A minibinder on the sheet edge of a thioesterase

The surface covered on this Planctomycetia thioesterase consists of the exposed edge of a beta sheet, a neighbouring helix rich in glycine and alanine, and the loops around them. The binder is a small protein of 94 residues. Every structure and every verdict on binding here is computed, not measured.

Target sequence: MGFEVQPGGVGEAHIELKCGSHLHNPMHRVHGGAIAALADAAMGIAFGRTLLDDEDFSTIEMKVNFLRPVKDGVITAEAKVLERGLRIGFVECTIRNARGKRVATGSCTCTVISN

Starting binder: GEVEAEKTLTLKLPDGKTVTYTMKITAYKDEDSDGNEYDILVIEIESTSSDEDAGASLSFLFFLLASGADKLKAAGKAFTKETLESVLDAVASH

Predicted starting complex, target first:
């Protein structure tokens, strides 16, 4: 899908996606699956950056609010881990269009898997 | 108003374990500052398992739900209890 993952700190993720016809539905809007995938990737990367070498994670709950349609231009996902306990984490994400307007917001609950 | 549909799906993972997912879609109508109506869609999935395969399946189910709701909108169909349930049913049978 063309996710451009930027360098980031622990518990953070910044992903850019250039939107064009390859992501459009028949109404010439970026399809909702692409927005969902972007949110999931951003939150997963943010949480993944908190893991030790012998840890993995699983998402046990996810919620996305789809607020505005997207046609063209770059959209940007910013995700941040709000809490990272020993076994449970909470992550939030905001997706904005090139004009800075929120097109979607997301959150998830992750569990840490120790190997 | 608010329109909401929910469905529970139980899957058998590759290792033989079962996981139950609760999938929920809610749609609201709102207005912009010019008085134009638009839809707000909320999709939520929760699983009963912290297994890594369960998390991967959750992400895939979420993608399918978001894509199914998008197909309704592209076909010009309103978000009603019946149309949202059809999205849930289609994903559950996938």
């Amino acid at each position: 899908m063309g996710f451009e993952v930027q360098p980031g700190g622990v518990g953070e993720a910044h992903i850019e996606l250039k939107c064009g016809s390859h992501l459009h539905n028949p109404m010439h809007r970026v399809h909702g699956g692409a927005i969902a995938a972007l949110a999931d990737a951003a939150m997963g990367i943010a949480f993944g950056r908190t893991l030790l070498d012998d840890e993995d994670f699983s998402t046990i709950e996810m919620k996305v609010n789809f607020l505005r349609p997207v046609k063209d231009g770059v959209i940007t996902a910013e995700a941040k881990v709000l809490e990272r306990g020993l076994r449970i984490g909470f992550v939030e994400c905001t997706i904005r269009n090139a004009r800075g307007k929120r097109v979607a917001t997301g959150s998830c609950t992750c569990t840490v898997i120790s190997n | 108003g608010e329109v909401e549909a929910e469905k529970t799906l139980t899957l058998k993972l590759p290792d033989g374990k079962t996981v139950t997912y609760t999938m929920k879609i809610t749609a609201y109508k709102d207005e912009d500052s010019d008085g134009n109506e638009y839809d707000i869609l909320v999709i939520e999935i929760e699983s009963t398992s912290s297994d890594e395969d369960a998390g991967a399946s959750l992400s895939f189910l979420f993608f399918l739900l978001a894509s199914g709701a998008d197909k309704l909108k592209a076909a010009g169909k309103a978000f009603t209890k019946e149309t949202l349930e059809s999205v849930l049913d289609a994903v559950a049978s996938h």

The binder's third strand pairs with the sheet edge, its Leu41, Ile43, Ile45 and Ser47 making backbone hydrogen bonds to target Phe66, Val64, Met62 and Ile60. From the binder's first helix, Leu58 and Phe62 rest on the same target strand, Ser59 hydrogen-bonds to target Asp40, and Asp70 reaches target Asn25, His31 and Gly32. Each variant is built on and compared with the working design, the best so far.

The short version for D51Q/E52Y/L58Y: much worse predicted binding. Binder Tyr58 keeps leucine's contacts and adds hydrogen bonds to the backbone of target Ile60 and Glu61, but Gln51 loses the backbone bond to target Ser58, which Tyr52 only grazes. New hydrogen bonds do not guarantee a net gain.

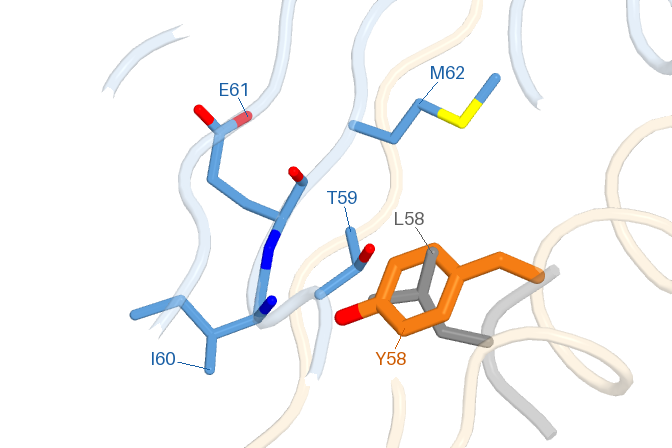
L58Y beside target Thr59, Ile60, Glu61 and Met62, with the old side chain gray, the new one orange and target residues blue. Each close-up shows one of several predicted models, with close polar atoms joined by dashes; some don't hold up in repeat predictions, and the text doesn't count them.

A66G/D70N is expected to leave the binder holding far less tightly. Binder Asn70 stays against target His31 and Gly32 but loses aspartate's hydrogen bond to target Asn25. Binder Gly66 gives up faint contacts with target Ala36 and Phe66, and its flexibility may also loosen the helix.

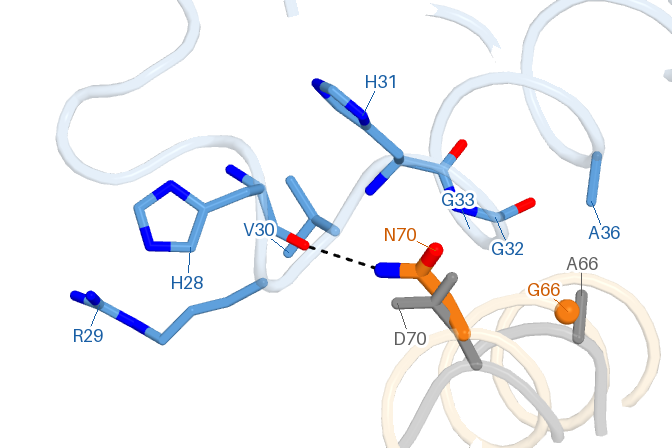
D70N and A66G near target His31, Gly32, Gly33 and Ala36.

When I45E/S50A/A54L is applied, modelled binding weakens sharply. The binder cannot be placed reliably, so its new contacts are unknown. One plausible cause is the charge replacing binder Ile45, where the strand pairs with hydrophobic target Met62.

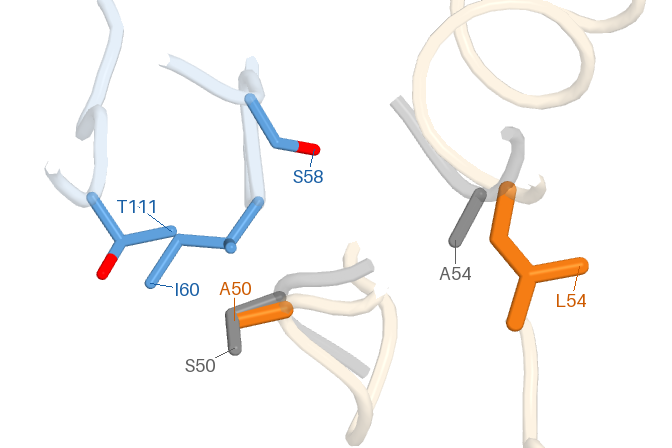
S50A and A54L with target Ser58, Ile60 and Thr111.

I40L/S49L leaves predicted binding about unchanged. Binder Leu40 rests on target Leu67 as isoleucine does, and Leu49 only brushes target Ser58 and Ile60, so its added hydrophobic surface finds little to cover. Neither mutation is kept.

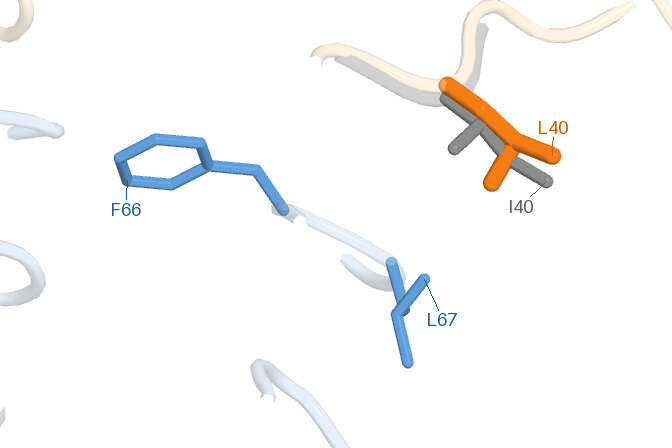
I40L beside target Phe66 and Leu67.

E46R/L58D, for its part, greatly weakens computed affinity, and no dependable pose emerges. Binder Arg46 might in principle complement target Glu61, but Asp58 puts a short, charged group where leucine covers target Thr59, Ile60 and Met62. Burying that charge is probably costly.

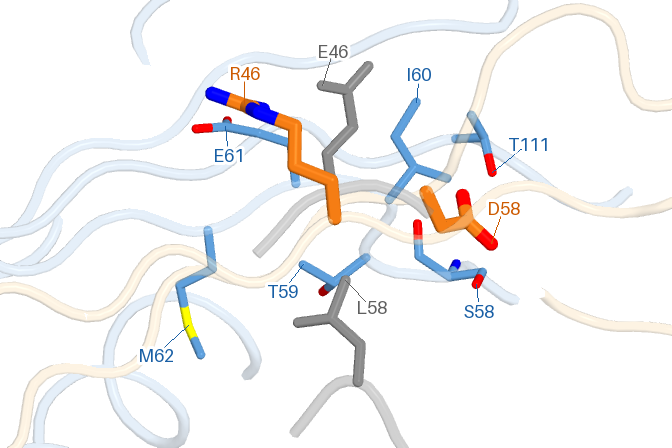
L58D and E46R, laid onto the earlier design's pose, with target Ser58 through Met62 and Thr111.

As a result of I45W/A66H, predicted affinity falls steeply. Again the binder has no reliable placement. In the working design, Ile45 pairs with target Met62 and Ala66 lies near target Gly32, Gly33 and Ala36, and either site may lack room for a ring.

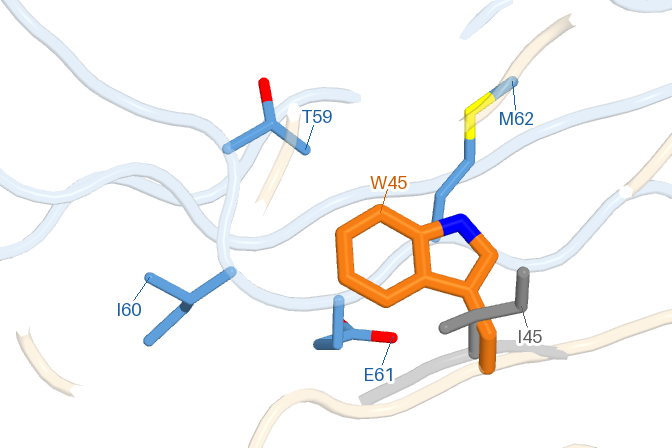
I45W with target Thr59, Ile60, Glu61 and Met62.

In short, D39Y/A54H gives much worse predicted binding. Both binder positions touch the target only lightly, before and after. Nearby, however, binder Ser50 leaves target Thr111 and Asp51 loses its bond to target Ser58, suggesting that the larger His54 disturbs the loop leading into the helix.

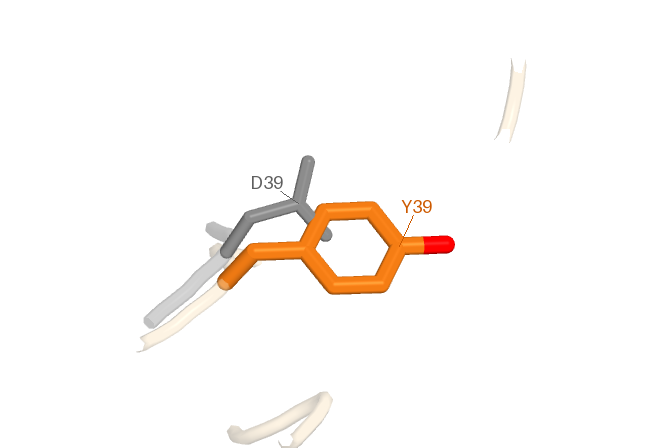
D39Y, with no target residue close enough to be drawn.

V42S/S50N/F62W is expected to leave the binder far less tightly bound. Binder Trp62 gains target Phe66 and a hydrogen bond to the backbone of target Met62, but loses target Lys63. Binder Ser42 trades valine's packing for a hydrogen bond to target Asn65, while Asn50 keeps serine's contacts. Lost packing or the indole's bulk may outweigh the new bonds.

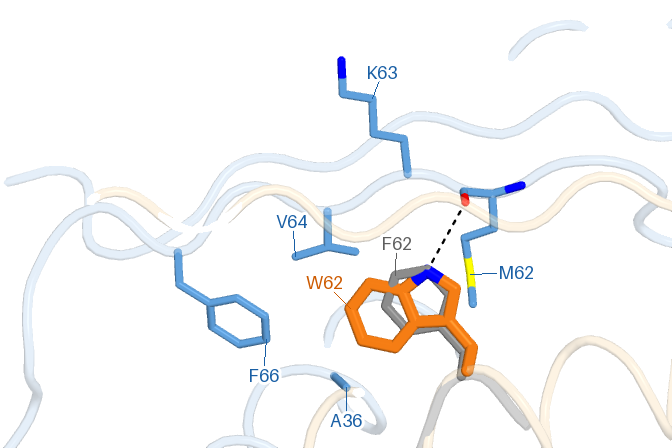
F62W among target Ala36, Met62, Lys63, Val64 and Phe66.

When S49G/S50A/L58F is applied, modelled binding weakens greatly. Binder Ala50 still touches target Thr111 but loses the backbone bond to target Ser58, and Gly49 may make the loop more mobile. Binder Phe58 spreads onto target Glu61, as tyrosine does, and again the wider contact comes with no overall benefit.

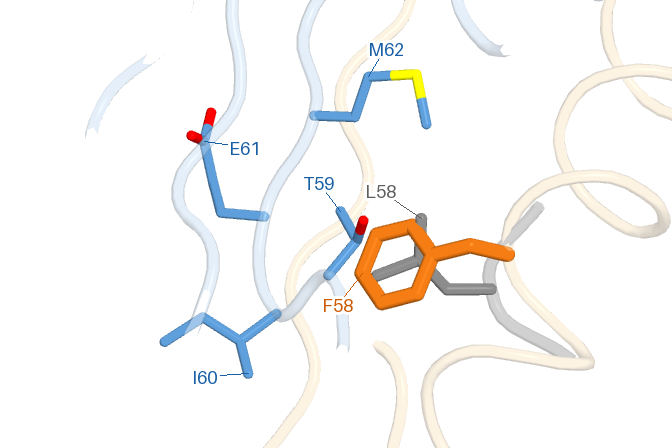
L58F against target Thr59, Ile60, Glu61 and Met62.

S33D/F62M strengthens predicted binding, and this variant becomes the working design. The binder's new Met62 stays on target Met62 and Val64 while releasing target Ala36 and Lys63, and binder Ala66 now settles against target Phe66. Binder Glu44 also loses its close approach to the like charge of target Glu61. Flexible methionine may seat the helix better than a rigid ring. Binder Asp33 has no steady contact, though its contribution cannot be separated out.

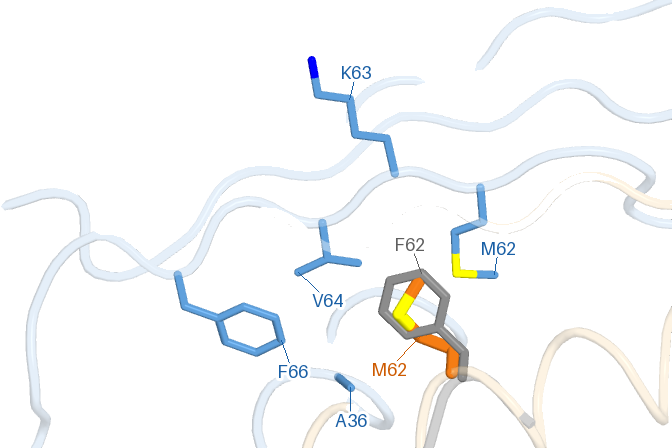
F62M among target Ala36, Met62, Lys63, Val64 and Phe66.

S49I/S50M/A66S, for its part, sharply lowers computed affinity. Binder Met50 reaches target Ile60 and Ile88 as well as Thr111, but forfeits the backbone bond to target Ser58. Binder Ile49 remains peripheral, and Ser66 brings a polar side chain to target Phe66. Both the lost bond and that polarity could be costly.

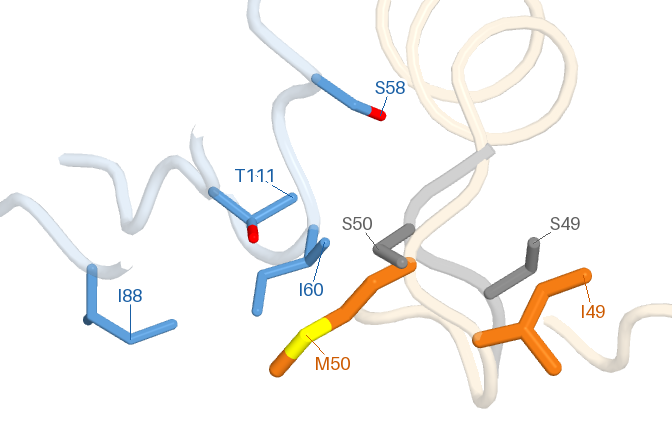
S50M and S49I with target Ser58, Ile60, Ile88 and Thr111.

After L41V/V42T, predicted affinity roughly holds. Binder Val41 preserves the backbone pairing and packing with target Phe66. Thr42, shaped like the valine it replaces, stays on target Lys63 and adds a hydrogen bond to target Asn65. These branched residues suit a strand, but the pair is not adopted.

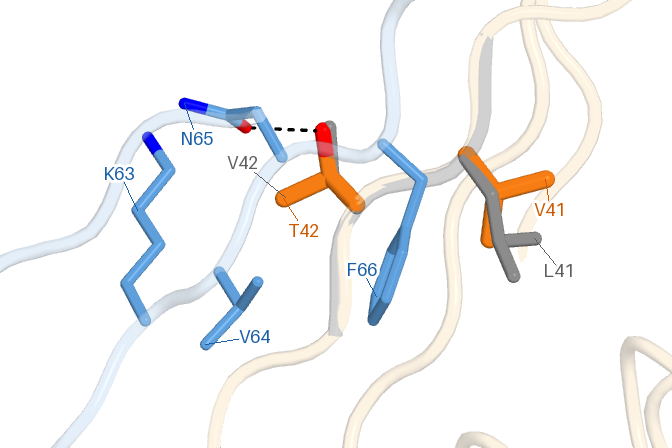
L41V and V42T along target Lys63, Val64, Asn65 and Phe66.

The short version for V42S/I43K/L58V: much poorer predicted binding. Binder Ser42 again gives up target Lys63 for a hydrogen bond to target Asn65. Binder Lys43 and Val58 keep their predecessors' partners, so the contacts explain little, although a charge against the ring of target Phe66 may serve less well than isoleucine.

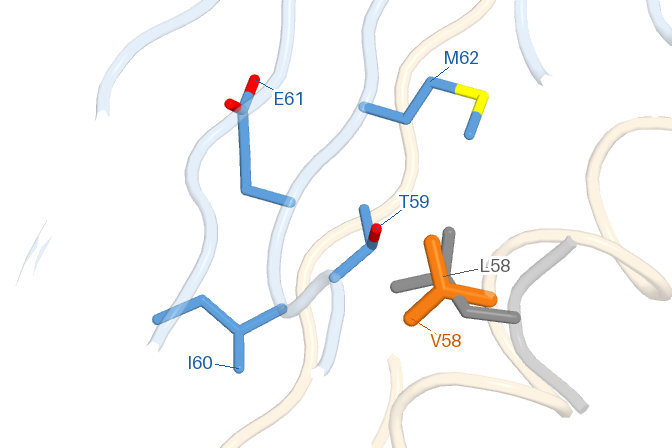
L58V beside target Thr59, Ile60, Glu61 and Met62.

I45V/E46L/A74K is expected to loosen the binder's hold greatly. The pose changes: binder Val45 pairs with target Met1 instead of Met62, and neither Leu46 nor Lys74 has a lasting partner. Which mutation drives the shift is unclear.

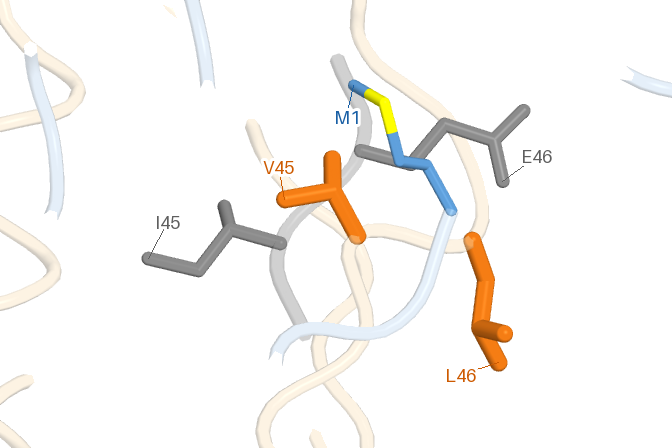
I45V and E46L with target Met1, the old binder laid onto the new pose.

When D39Q/S50P/A74S is applied, modelled binding stays about the same. Binder Pro50 retains the backbone bond to target Ser58 and the contact with target Thr111, so serine's hydroxyl appears dispensable. Binder Gln39 and Ser74 remain marginal to the interface, and the working design stands.

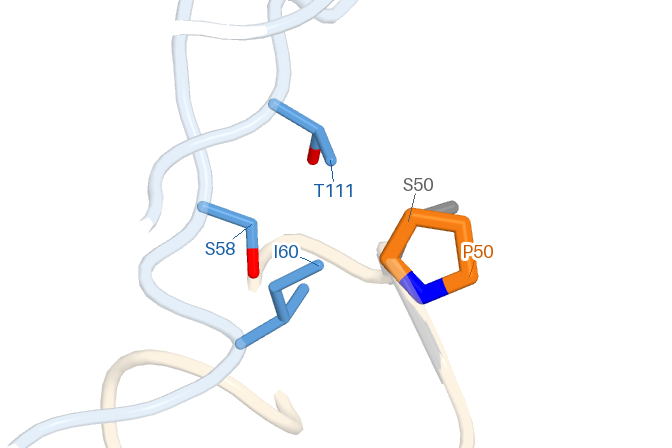
S50P with target Ser58, Ile60 and Thr111.

I45T/S67W weakens predicted binding. Binder Thr45 keeps its backbone bond to target Met62, and Trp67 leans on target His31, which serine only skims, while Asp70 loses its packing against target Gly32. The smaller, more polar Thr45 may support the strand less well, though tryptophan could share the blame.

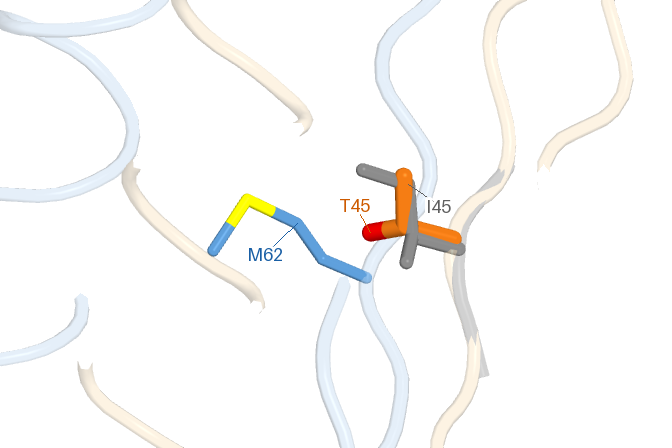
I45T beside target Met62.

V42T/I43W/A54N, for its part, greatly reduces computed affinity and yields no trustworthy pose. Since binder Thr42 is tolerated alongside Val41, suspicion falls on Trp43, which may crowd target Phe66, and on Asn54, which enlarges a small residue near target Ser58.

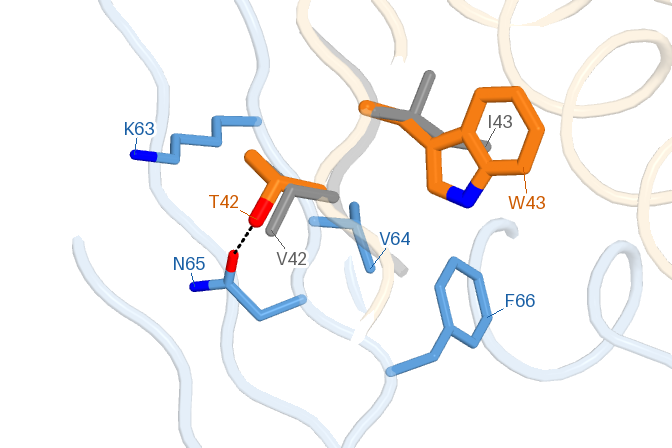
I43W and V42T with target Lys63, Val64, Asn65 and Phe66.

As a result of G55N/S59K/F63I, predicted affinity decreases. Binder Lys59 turns serine's hydrogen bond with target Asp40 into a salt bridge, and Ile63 stays on target Gly33. Binder Asn55 now bonds to target Thr59, but the backbone bonds from binder positions 51 and 55 to target Ser58 disappear. The larger side chains may displace this end of the helix.

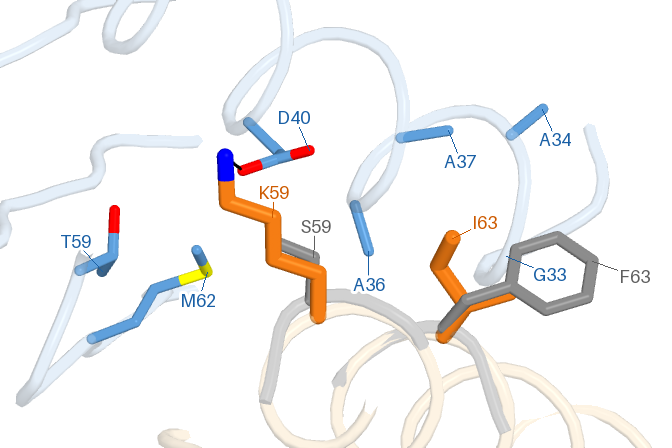
F63I and S59K near target Gly33, Ala36, Ala37 and Asp40.

In short, Y38W/V42T/A74E gives better predicted binding, and all three mutations are kept. Where binder Tyr38 only grazes target Leu67, Trp38 lies against target Arg29, Leu67, Arg68 and Pro69 and hydrogen-bonds to the Leu67 backbone. Binder Thr42 adds its bond to target Asn65, and Glu74 reaches target Pro26. Binder Asp32 now meets target Pro69, and the earlier Asp33 forms a salt bridge with target Arg68. The broad indole plausibly extends the interface over these loops, though no variant isolates it.

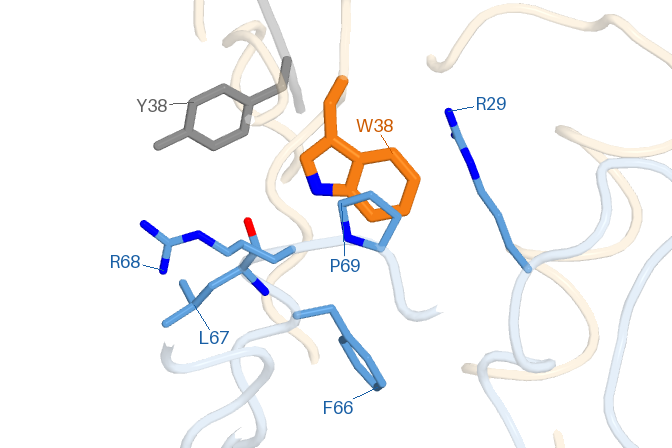
Y38W with target Arg29, Phe66, Leu67, Arg68 and Pro69.

The best design overall carries S33D/Y38W/V42T/F62M/A74E. It is predicted to bind better than the starting binder, with a confidently modelled interface.

Final binder: GEVEAEKTLTLKLPDGKTVTYTMKITAYKDEDDDGNEWDILTIEIESTSSDEDAGASLSFLMFLLASGADKLKEAGKAFTKETLESVLDAVASH

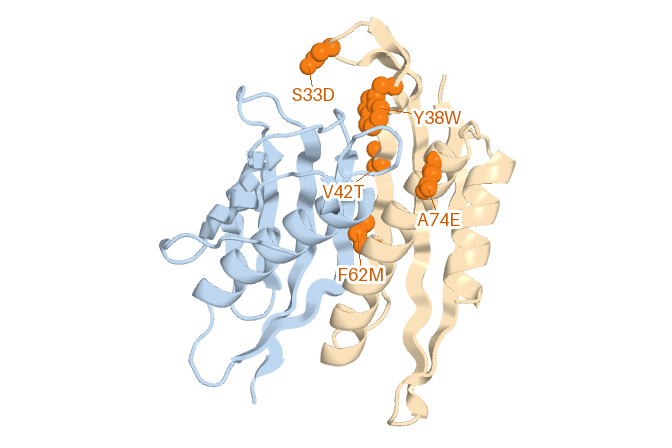
The final complex, with the target pale blue, the binder pale orange and side chains that differ from the start as orange spheres.

The predictions favor a binder that pairs its backbone with the target's sheet edge from Ile60 to Phe66. Along that binder strand they favor aliphatic residues at 40 and 41, valine or threonine at 42, and isoleucine at 43 and 45. At the target's Arg29, Arg68 and Pro69, they favor tryptophan at binder position 38 with aspartates at 32 and 33. On the binder helix, the preferred set is Leu58 and flexible Met62 against the sheet, small Ala54, Gly55 and Ala66, Ser59 facing target Asp40, and Asp70 and Glu74 beside target His31 and Pro26. Serine or proline at binder position 50 preserves both the backbone bond to target Ser58 and predicted affinity.

The predictions disfavor variants with charges or large rings at binder positions 43, 45 and 58, larger residues at 54, or replacements for Ala66, and most variants that lose backbone bonds to target Ser58. Because every variant combines mutations, these preferences are inferences. Together they suggest preserving the strand pairing and its close aliphatic packing, then adding contacts at the rim.